Client: The target is the thiol:disulfide interchange protein from Alistipes, possibly only one domain of it, and the binder is a 71-residue minibinder.

Target sequence: MKKLLFLLMFALGTGAAQAQVKFETKSTDAVREMAIKQGKLVFIDLYASWCPPCRMMERQVFSRKDVGEFMDQRFVAAKYDTDKTTGRELMKRYGRDAIPLYLVFDTRGELLGRIQGAADAETFMDNLRTIIARQKPHKQQP

Starting binder: QEYLRGFSPRQRRAFDFSIQLGYDAFEEAGLDPRPERVARAVAEALAEFLRENPGPFNGTAFYAFFKRRIQ

Computed backbone of the complex, before any changes:
């Protein structure tokens, strides 16, 4: 009871209050600087307010504690409305289809992967795990 | 519930994700959004969509597919 809970809380004390994905609204440069300082990747959510699948992601995926905890440990997350300047520019550069679109970058600004479209939390998390696995240094020699 | 017969856990998660999209599509199309009608329509469309699209579930593509189906 208290002893096991105490050990878990002691081990996780710094992150215990985070319940959902926290999205930054700062510039992409500021988000990248945050990611560098924290040793994290960059996750970008490209959305629009008129987009029903985007709203489902907010309600059923990004609101979940397990998703929020997983993403907070690995990403600085930001979101940009594609009807506004930053989001529009990112869609022109990286977009190929409709929204939502999710982009994952390393701290050098290289695109590690993208997730096109909305999905349930389990599918979304599996897609993220696949992308994260790509961040290993690439070796030229066998 | 009968419209979910045989759904795997993966299919059920996709259904749960998509049910509100079903209501949104009915509203957009001006259709009567009675819960049982929406749920049945979503389940039937989802079964077809997942059979035809075996990769990871894409709820945005499903939403577009569903809207065409109910027109």

Structures and binding effects alike are computed here; none has been measured. The first step is a substitution in the binder's helix 1, Gln20 to Arg. What does it do?

Consultant: It is predicted to weaken binding, so the starting design remains the running best. Gln20 rests against the target's Met56, and Arg20 keeps that contact but brings its positive charge near the target's Arg59. Like charges may add a cost, though the contacts alone don't settle it.

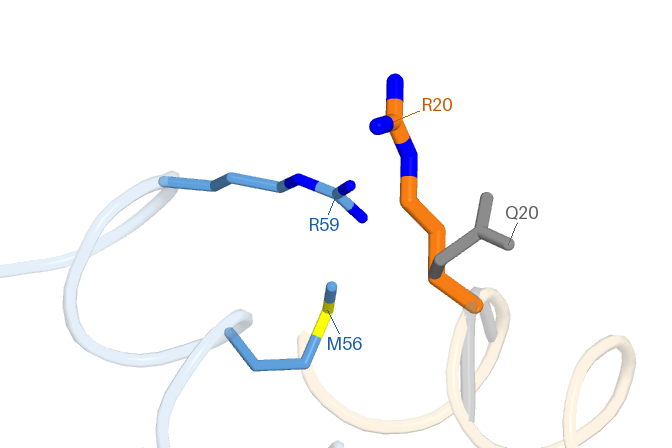
Binder Gln20 to Arg, with the old side chain in gray, the new one in orange, and target residues Met56 and Arg59 in blue. Throughout, dashed lines are the polar contacts of just the one model drawn; some don't hold up in repeat predictions, and the text doesn't count them.

Client: The next step is also in helix 1: Arg13 to Gln.

Consultant: Computed binding goes down sharply, and the substitution is dropped. Arg13 lies against the target's Asp120 and Glu122 and forms a salt bridge with Asp120. For Gln13 the model offers no reliable placement. The likely reason is charge: glutamine is neutral and cannot pair with an acid as arginine does.

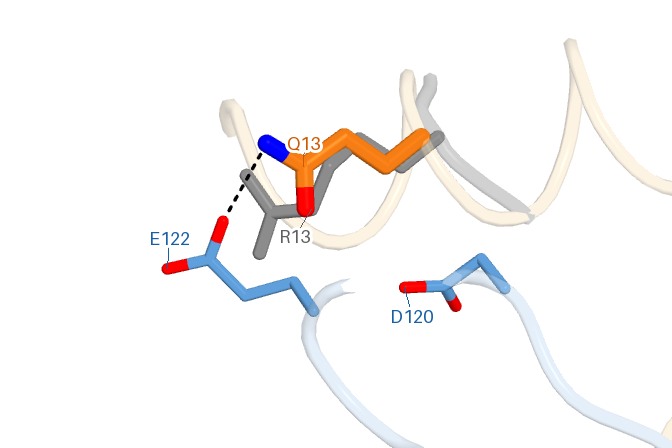
Binder Arg13 to Gln, with target residues Asp120 and Glu122.

Client: Further along the same helix, Asp24 to Phe trades a charge for an aromatic ring.

Consultant: This one is predicted to strengthen binding, and it becomes the running best. Asp24 forms a salt bridge with the target's Arg55. Phe24 gives that up and sits against the target's Pro52 instead. It seems that a nonpolar ring beside proline is worth more here than the charge pair.

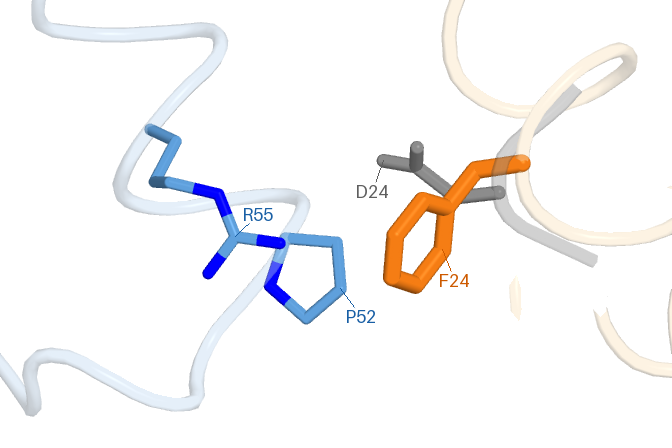
Binder Asp24 to Phe, with target residues Pro52 and Arg55.

Client: With Phe24 in place, Ala14 to Ile enlarges a small helix 1 side chain.

Consultant: Computed binding drops by a wide margin, so Ala14 stays. Residue 14 makes only slight contact with the target's Asp120 either way. The change shows up next door: Arg13 loses its contact and salt bridge with Asp120, and the backbone of Phe17 loses its hydrogen bond to the target's Gln60. Isoleucine's extra bulk probably disturbs how the helix sits.

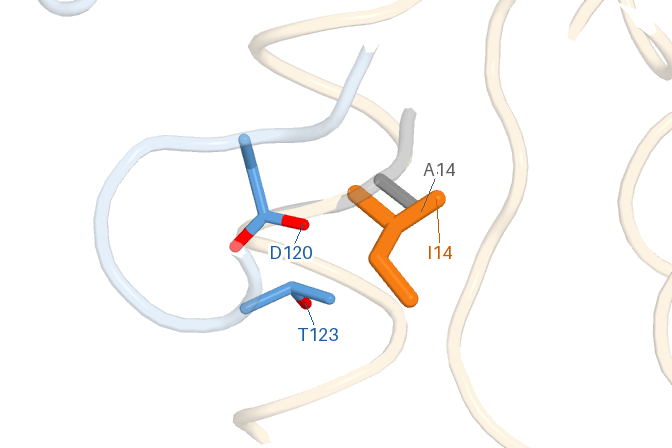
Binder Ala14 to Ile, with target residues Asp120 and Thr123.

Client: Now Ala14 to Ile comes together with Gln20 to Arg and Glu28 to Gln, all in helix 1.

Consultant: The trio is predicted to weaken binding, though less than Ile14 does alone, and the running best is unchanged. Arg13 again loses Asp120. Arg20 touches Met56 and Arg59, Phe17 gains contact with the target's Val61, and residue 28 has no steady target contact before or after. Ile14's bulk is the likelier burden, since it is also costly by itself, but this step cannot apportion the effect.

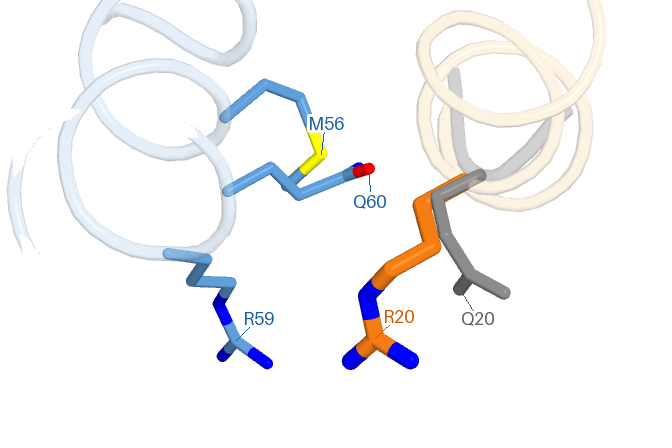
Binder Gln20 to Arg from the triple substitution, with target residues Met56, Arg59 and Gln60.

Client: The next step joins three substitutions: Phe24 to Tyr in helix 1, Phe57 to Ile in a loop, and Thr60 to Phe in helix 3.

Consultant: Together they cause a large predicted loss, and none is kept. Beforehand, Phe24 touches Pro52 and Phe57 touches the target's Ala119. Thr60 rests on Pro53, while its side chain hydrogen-bonds to the backbone of Ala118. The variant has no trustworthy modelled interface. Phe60 cannot supply that side-chain hydrogen bond, which may contribute, but the three effects can't be separated.

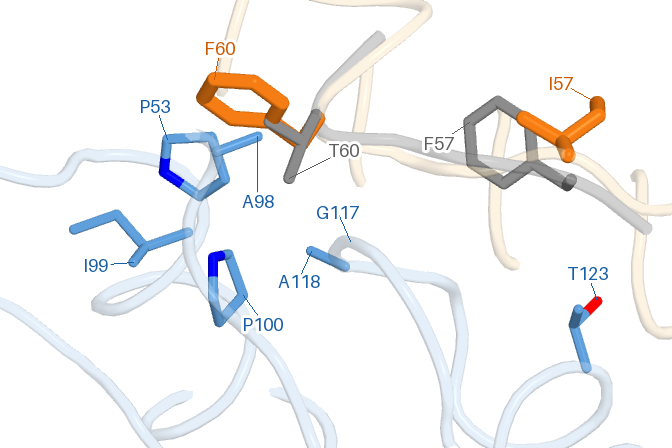
Binder Thr60 to Phe and Phe57 to Ile, laid onto the earlier pose, with target residues including Pro53, Gly117 and Ala118.

Client: What about Phe17 to Tyr in helix 1, which adds just one hydroxyl?

Consultant: Computed binding goes down heavily, and Phe17 is retained. That ring has the broadest contact in the interface, touching the target's Met56, Met57, Gln60, Ala118, Ala119 and Asp120, and its backbone hydrogen-bonds to Gln60. With Tyr17 the model no longer settles on a pose. Presumably there is little tolerance for an added polar group in so closely packed a spot.

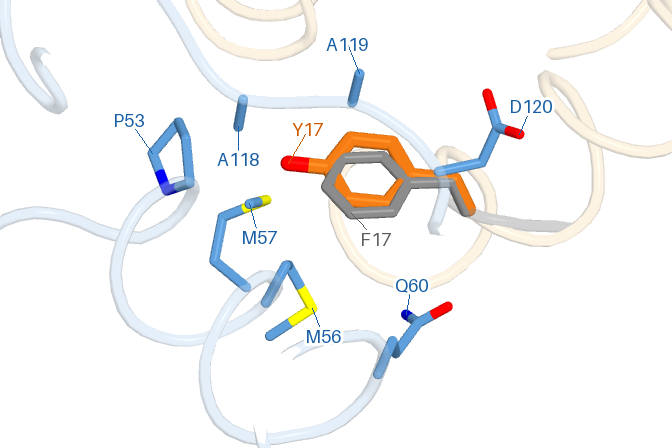
Binder Phe17 to Tyr, laid onto the earlier pose, with target residues including Met56, Met57, Gln60 and Ala119.

Client: Another trio: Glu2 to Asp in the loop before helix 1, with Gln20 to Arg and Glu28 to Gln.

Consultant: This combination is predicted to strengthen binding, and all three substitutions carry forward into a new running best. Residues 2 and 28 have no steady target contact. Arg20 keeps Met56 and adds contact with Arg59, despite the like charge. Arg20 alone lowers computed binding in the starting design, which still has Asp24, so its effect may depend on its surroundings. The contacts don't show which substitution helps.

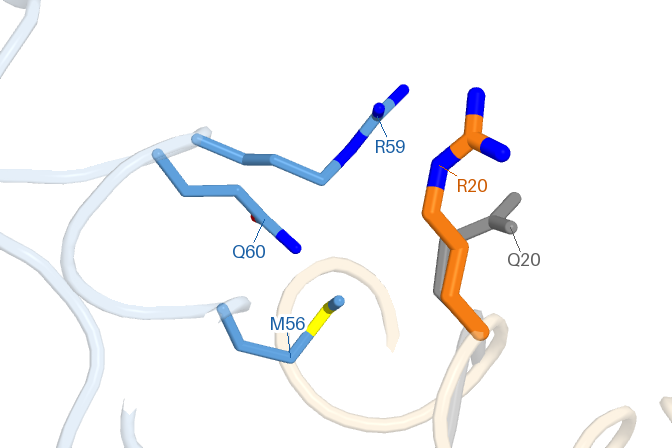
Binder Gln20 to Arg from the triple substitution, with target residues Met56, Arg59 and Gln60.

Client: On that design, Arg13 to Lys, Phe57 to Asp and Thr60 to Tyr are made at once.

Consultant: The result is a steep fall in predicted binding, and the running best stands. In it, Arg13 has salt bridges with both Asp120 and Glu122, Phe57 touches Ala119, and Thr60 touches Pro53 and Gly117 while bonding to the backbone of Ala118. None of the replacements is placed with confidence. Asp57 puts a charge where a nonpolar ring had been, a plausible problem, but the blame can't be divided.

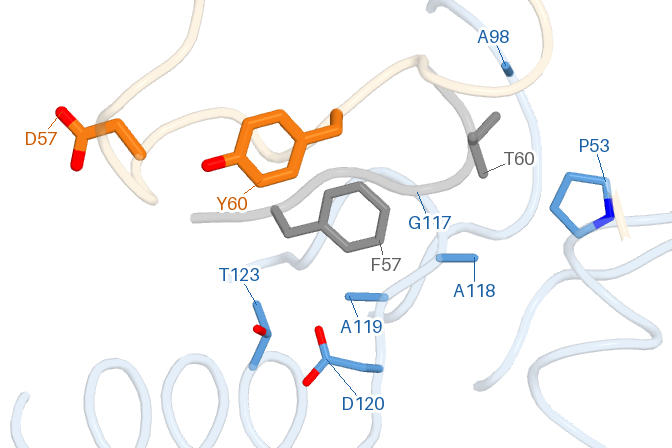
Binder Thr60 to Tyr and Phe57 to Asp, laid onto the earlier pose, with target residues including Pro53, Gly117, Ala118 and Ala119.

Client: Three neighbors change next: Phe57 to Ile and Asn58 to Tyr in the loop, and Gly59 to Ile at the helix 3 end.

Consultant: Computed binding again goes down greatly, so the old segment stays. It offers Phe57's contact with Ala119, a hydrogen bond from Asn58's side chain to the backbone of Gln116, and a backbone-to-backbone hydrogen bond between Gly59 and Ala118. The modelled variant shows no dependable replacement for these. Added bulk at residue 59 may interfere with close backbone contact, though the step doesn't isolate it.

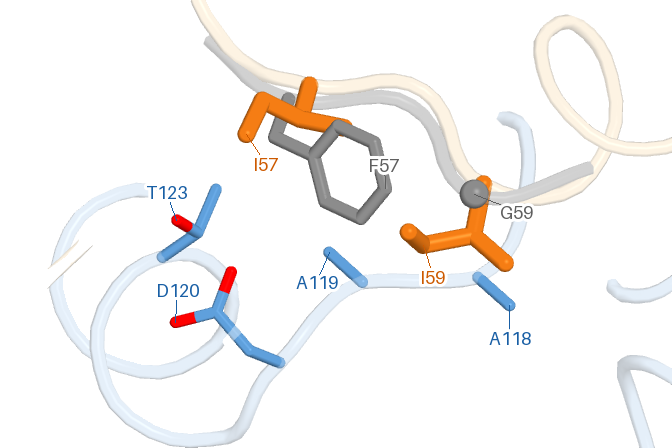
Binder Phe57 to Ile and Gly59 to Ile, laid onto the earlier pose, with target residues Ala118, Ala119, Asp120 and Thr123.

Client: Leu21 to Phe, in helix 1, swaps one nonpolar side chain for a larger one.

Consultant: It is predicted to weaken binding severely, and Leu21 remains. Leucine touches Pro52, Pro53 and Met56; phenylalanine keeps only the last two. Elsewhere, Arg13 loses its salt bridge with Glu122, and Arg20 loses contact with Arg59. The aromatic ring is probably too large or the wrong shape for this place.

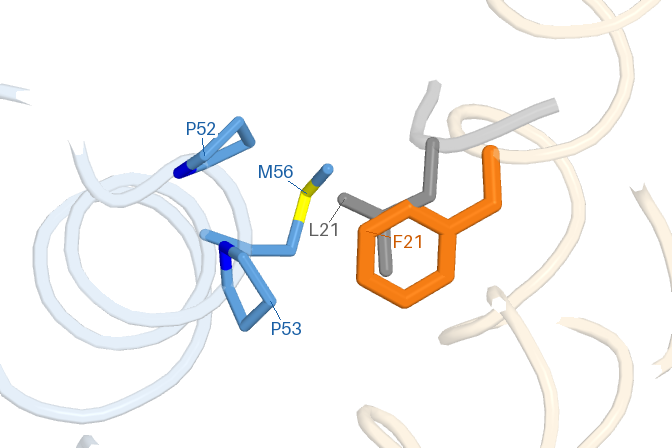
Binder Leu21 to Phe, with target residues Pro52, Pro53 and Met56.

Client: The next set is Arg13 to Trp and Asp16 to Asn in helix 1, plus Gly59 to Ile in helix 3.

Consultant: Predicted binding suffers a large loss, and all three are discarded. Arg13 supplies the salt bridges to Asp120 and Glu122, Asp16 only grazes Gln60, and Gly59 makes its backbone bond to Ala118. No convincing pose emerges for the variant. Tryptophan lacks the positive charge to pair with those acids, a likely handicap, but the share of each substitution is unknown.

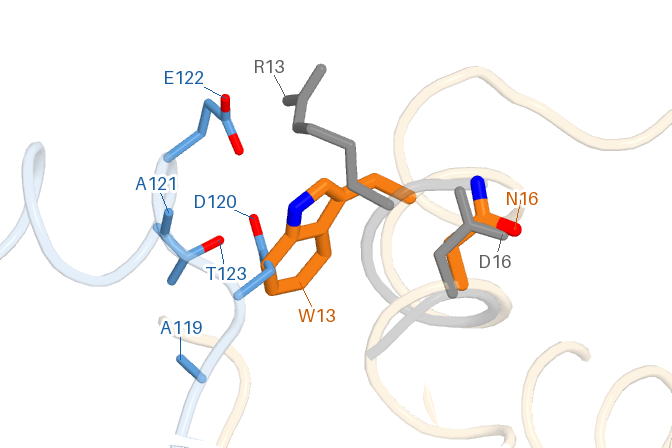
Binder Arg13 to Trp and Asp16 to Asn, laid onto the earlier pose, with target residues including Asp120 and Glu122.

Client: Tyr63 to Phe, in helix 3, removes a hydroxyl.

Consultant: Computed binding is essentially unchanged, so the running best keeps Tyr63. Both side chains rest against Pro52 and Pro53. The aromatic ring, rather than the hydroxyl, is apparently what counts.

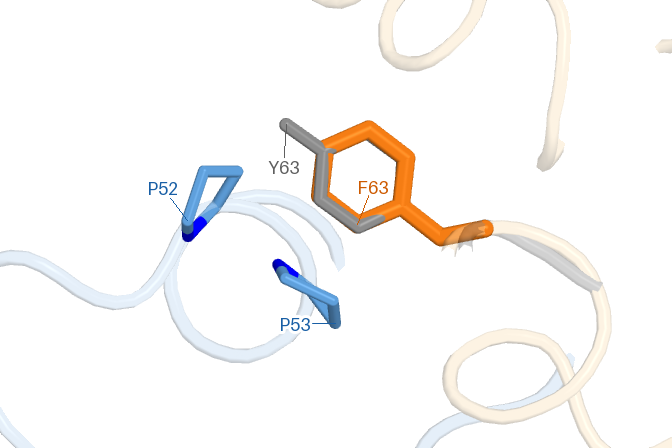
Binder Tyr63 to Phe, with target residues Pro52 and Pro53.

Client: Then Asn58 to Phe, a single substitution in the loop.

Consultant: Computed binding falls a long way, and Asn58 stays. Its side chain hydrogen-bonds to the backbone of Gln116, and the model cannot place Phe58 reliably. Phenylalanine's side chain has no polar group to make such a bond, which probably explains much of the loss.

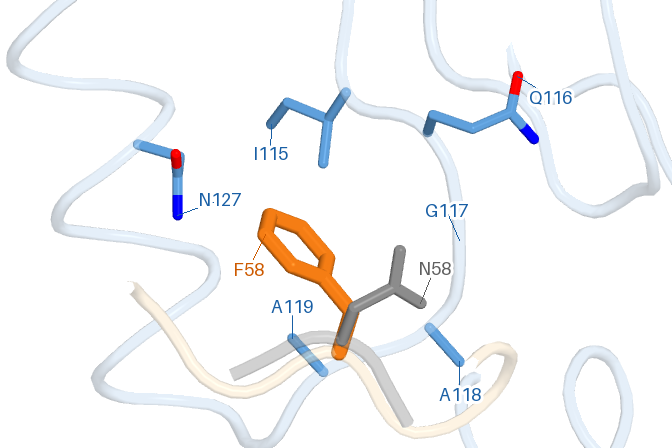
Binder Asn58 to Phe, with target residues including Gln116, Gly117 and Ala118.

Client: And Thr60 to Ala in helix 3?

Consultant: That is predicted to weaken binding, though not drastically, and Thr60 is kept. Ala60 still touches Pro53 but loses contact with Gly117 and the side-chain hydrogen bond to the backbone of Ala118. Arg13's salt bridge with Glu122 disappears as well. The missing hydroxyl is a reasonable explanation.

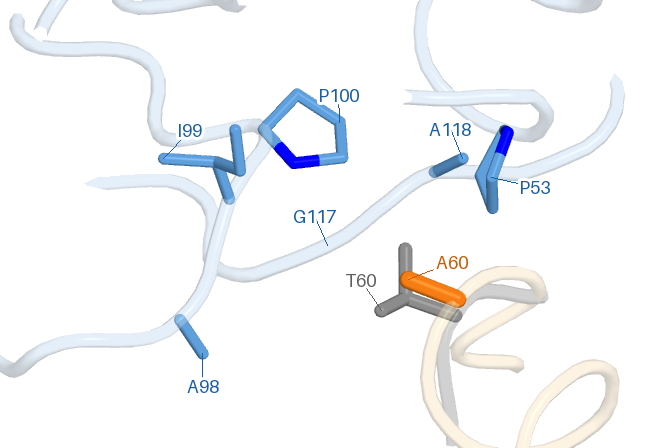
Binder Thr60 to Ala, with target residues including Pro53, Gly117 and Ala118.

Client: Another combination: Arg13 to Lys and Phe17 to Tyr in helix 1, with Phe57 to Lys in the loop.

Consultant: Computed binding goes down by a large amount, and the running best holds. At stake are Arg13's two salt bridges, Phe17's broad contact and Phe57's touch on Ala119, and the variant has no firm pose to compare. Tyr17 is already very costly alone, so its added polarity may account for much of this; the parts played by Lys13 and Lys57 stay open.

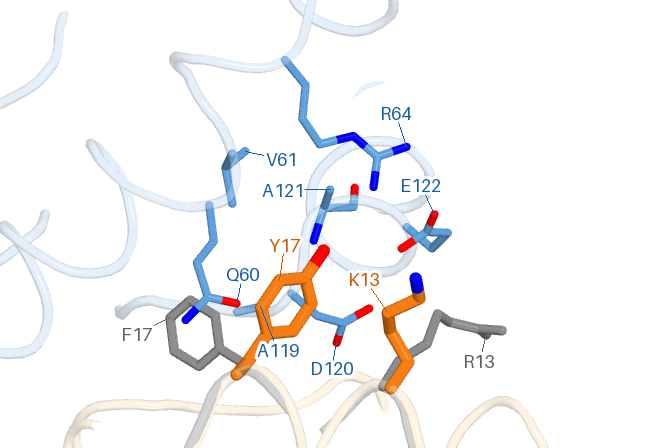
Binder Phe17 to Tyr and Arg13 to Lys, laid onto the earlier pose, with target residues including Gln60, Asp120 and Glu122.

Client: Consider Phe57 to Tyr by itself.

Consultant: It is predicted to weaken binding, and Phe57 stays. Tyr57 still rests against Ala119, so the listed contacts don't explain the drop. The extra hydroxyl may simply be unwelcome there.

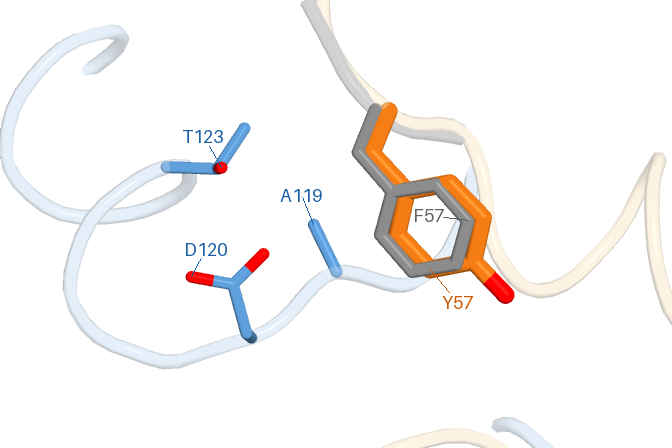
Binder Phe57 to Tyr, with target residues Ala119, Asp120 and Thr123.

Client: Which design is the overall best?

Consultant: The one carrying Asp24 to Phe, Glu2 to Asp, Gln20 to Arg and Glu28 to Gln. Its computed binding is far stronger than the starting design's.

Final binder: QDYLRGFSPRQRRAFDFSIRLGYFAFEQAGLDPRPERVARAVAEALAEFLRENPGPFNGTAFYAFFKRRIQ

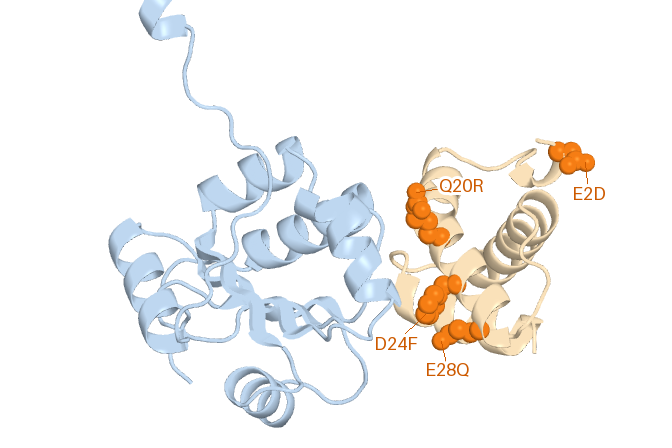
The whole final complex, with the target in pale blue, the binder in pale orange, and the side chains that differ from the start as orange spheres.

Client: What, then, does this target want from a binder?

Consultant: The predictions favor a nonpolar core flanked by charge pairing and a few exact hydrogen bonds. In helix 1, Phe17 is central, and even tyrosine is heavily penalized. Leu21 suits the Pro52, Pro53 and Met56 surface better than phenylalanine does. Phe24 against Pro52 beats an aspartate paired with Arg55. At residue 63, an aromatic ring is enough, with or without a hydroxyl.

Arg13 faces Asp120 and Glu122, where a positive charge makes sense. Neutral glutamine does badly alone; lysine and tryptophan fail only in combinations, so lysine isn't ruled out.

Around residues 116 to 118 of the target, the predictions favor Asn58 and Thr60 for their side-chain hydrogen bonds, and Gly59 for its backbone bond, though Gly59 is only tested alongside other changes. Phe57 should stay a plain aromatic: tyrosine is weaker alone, and isoleucine, aspartate and lysine appear only in failing groups.

What to avoid is bulk at residue 14, lost charge at 13, and added polarity at 17. Arg20 is conditional: unfavorable alone in the starting design, yet part of the best combination once Phe24 is present. Its own contribution, like those of Asp2 and Gln28, remains unresolved.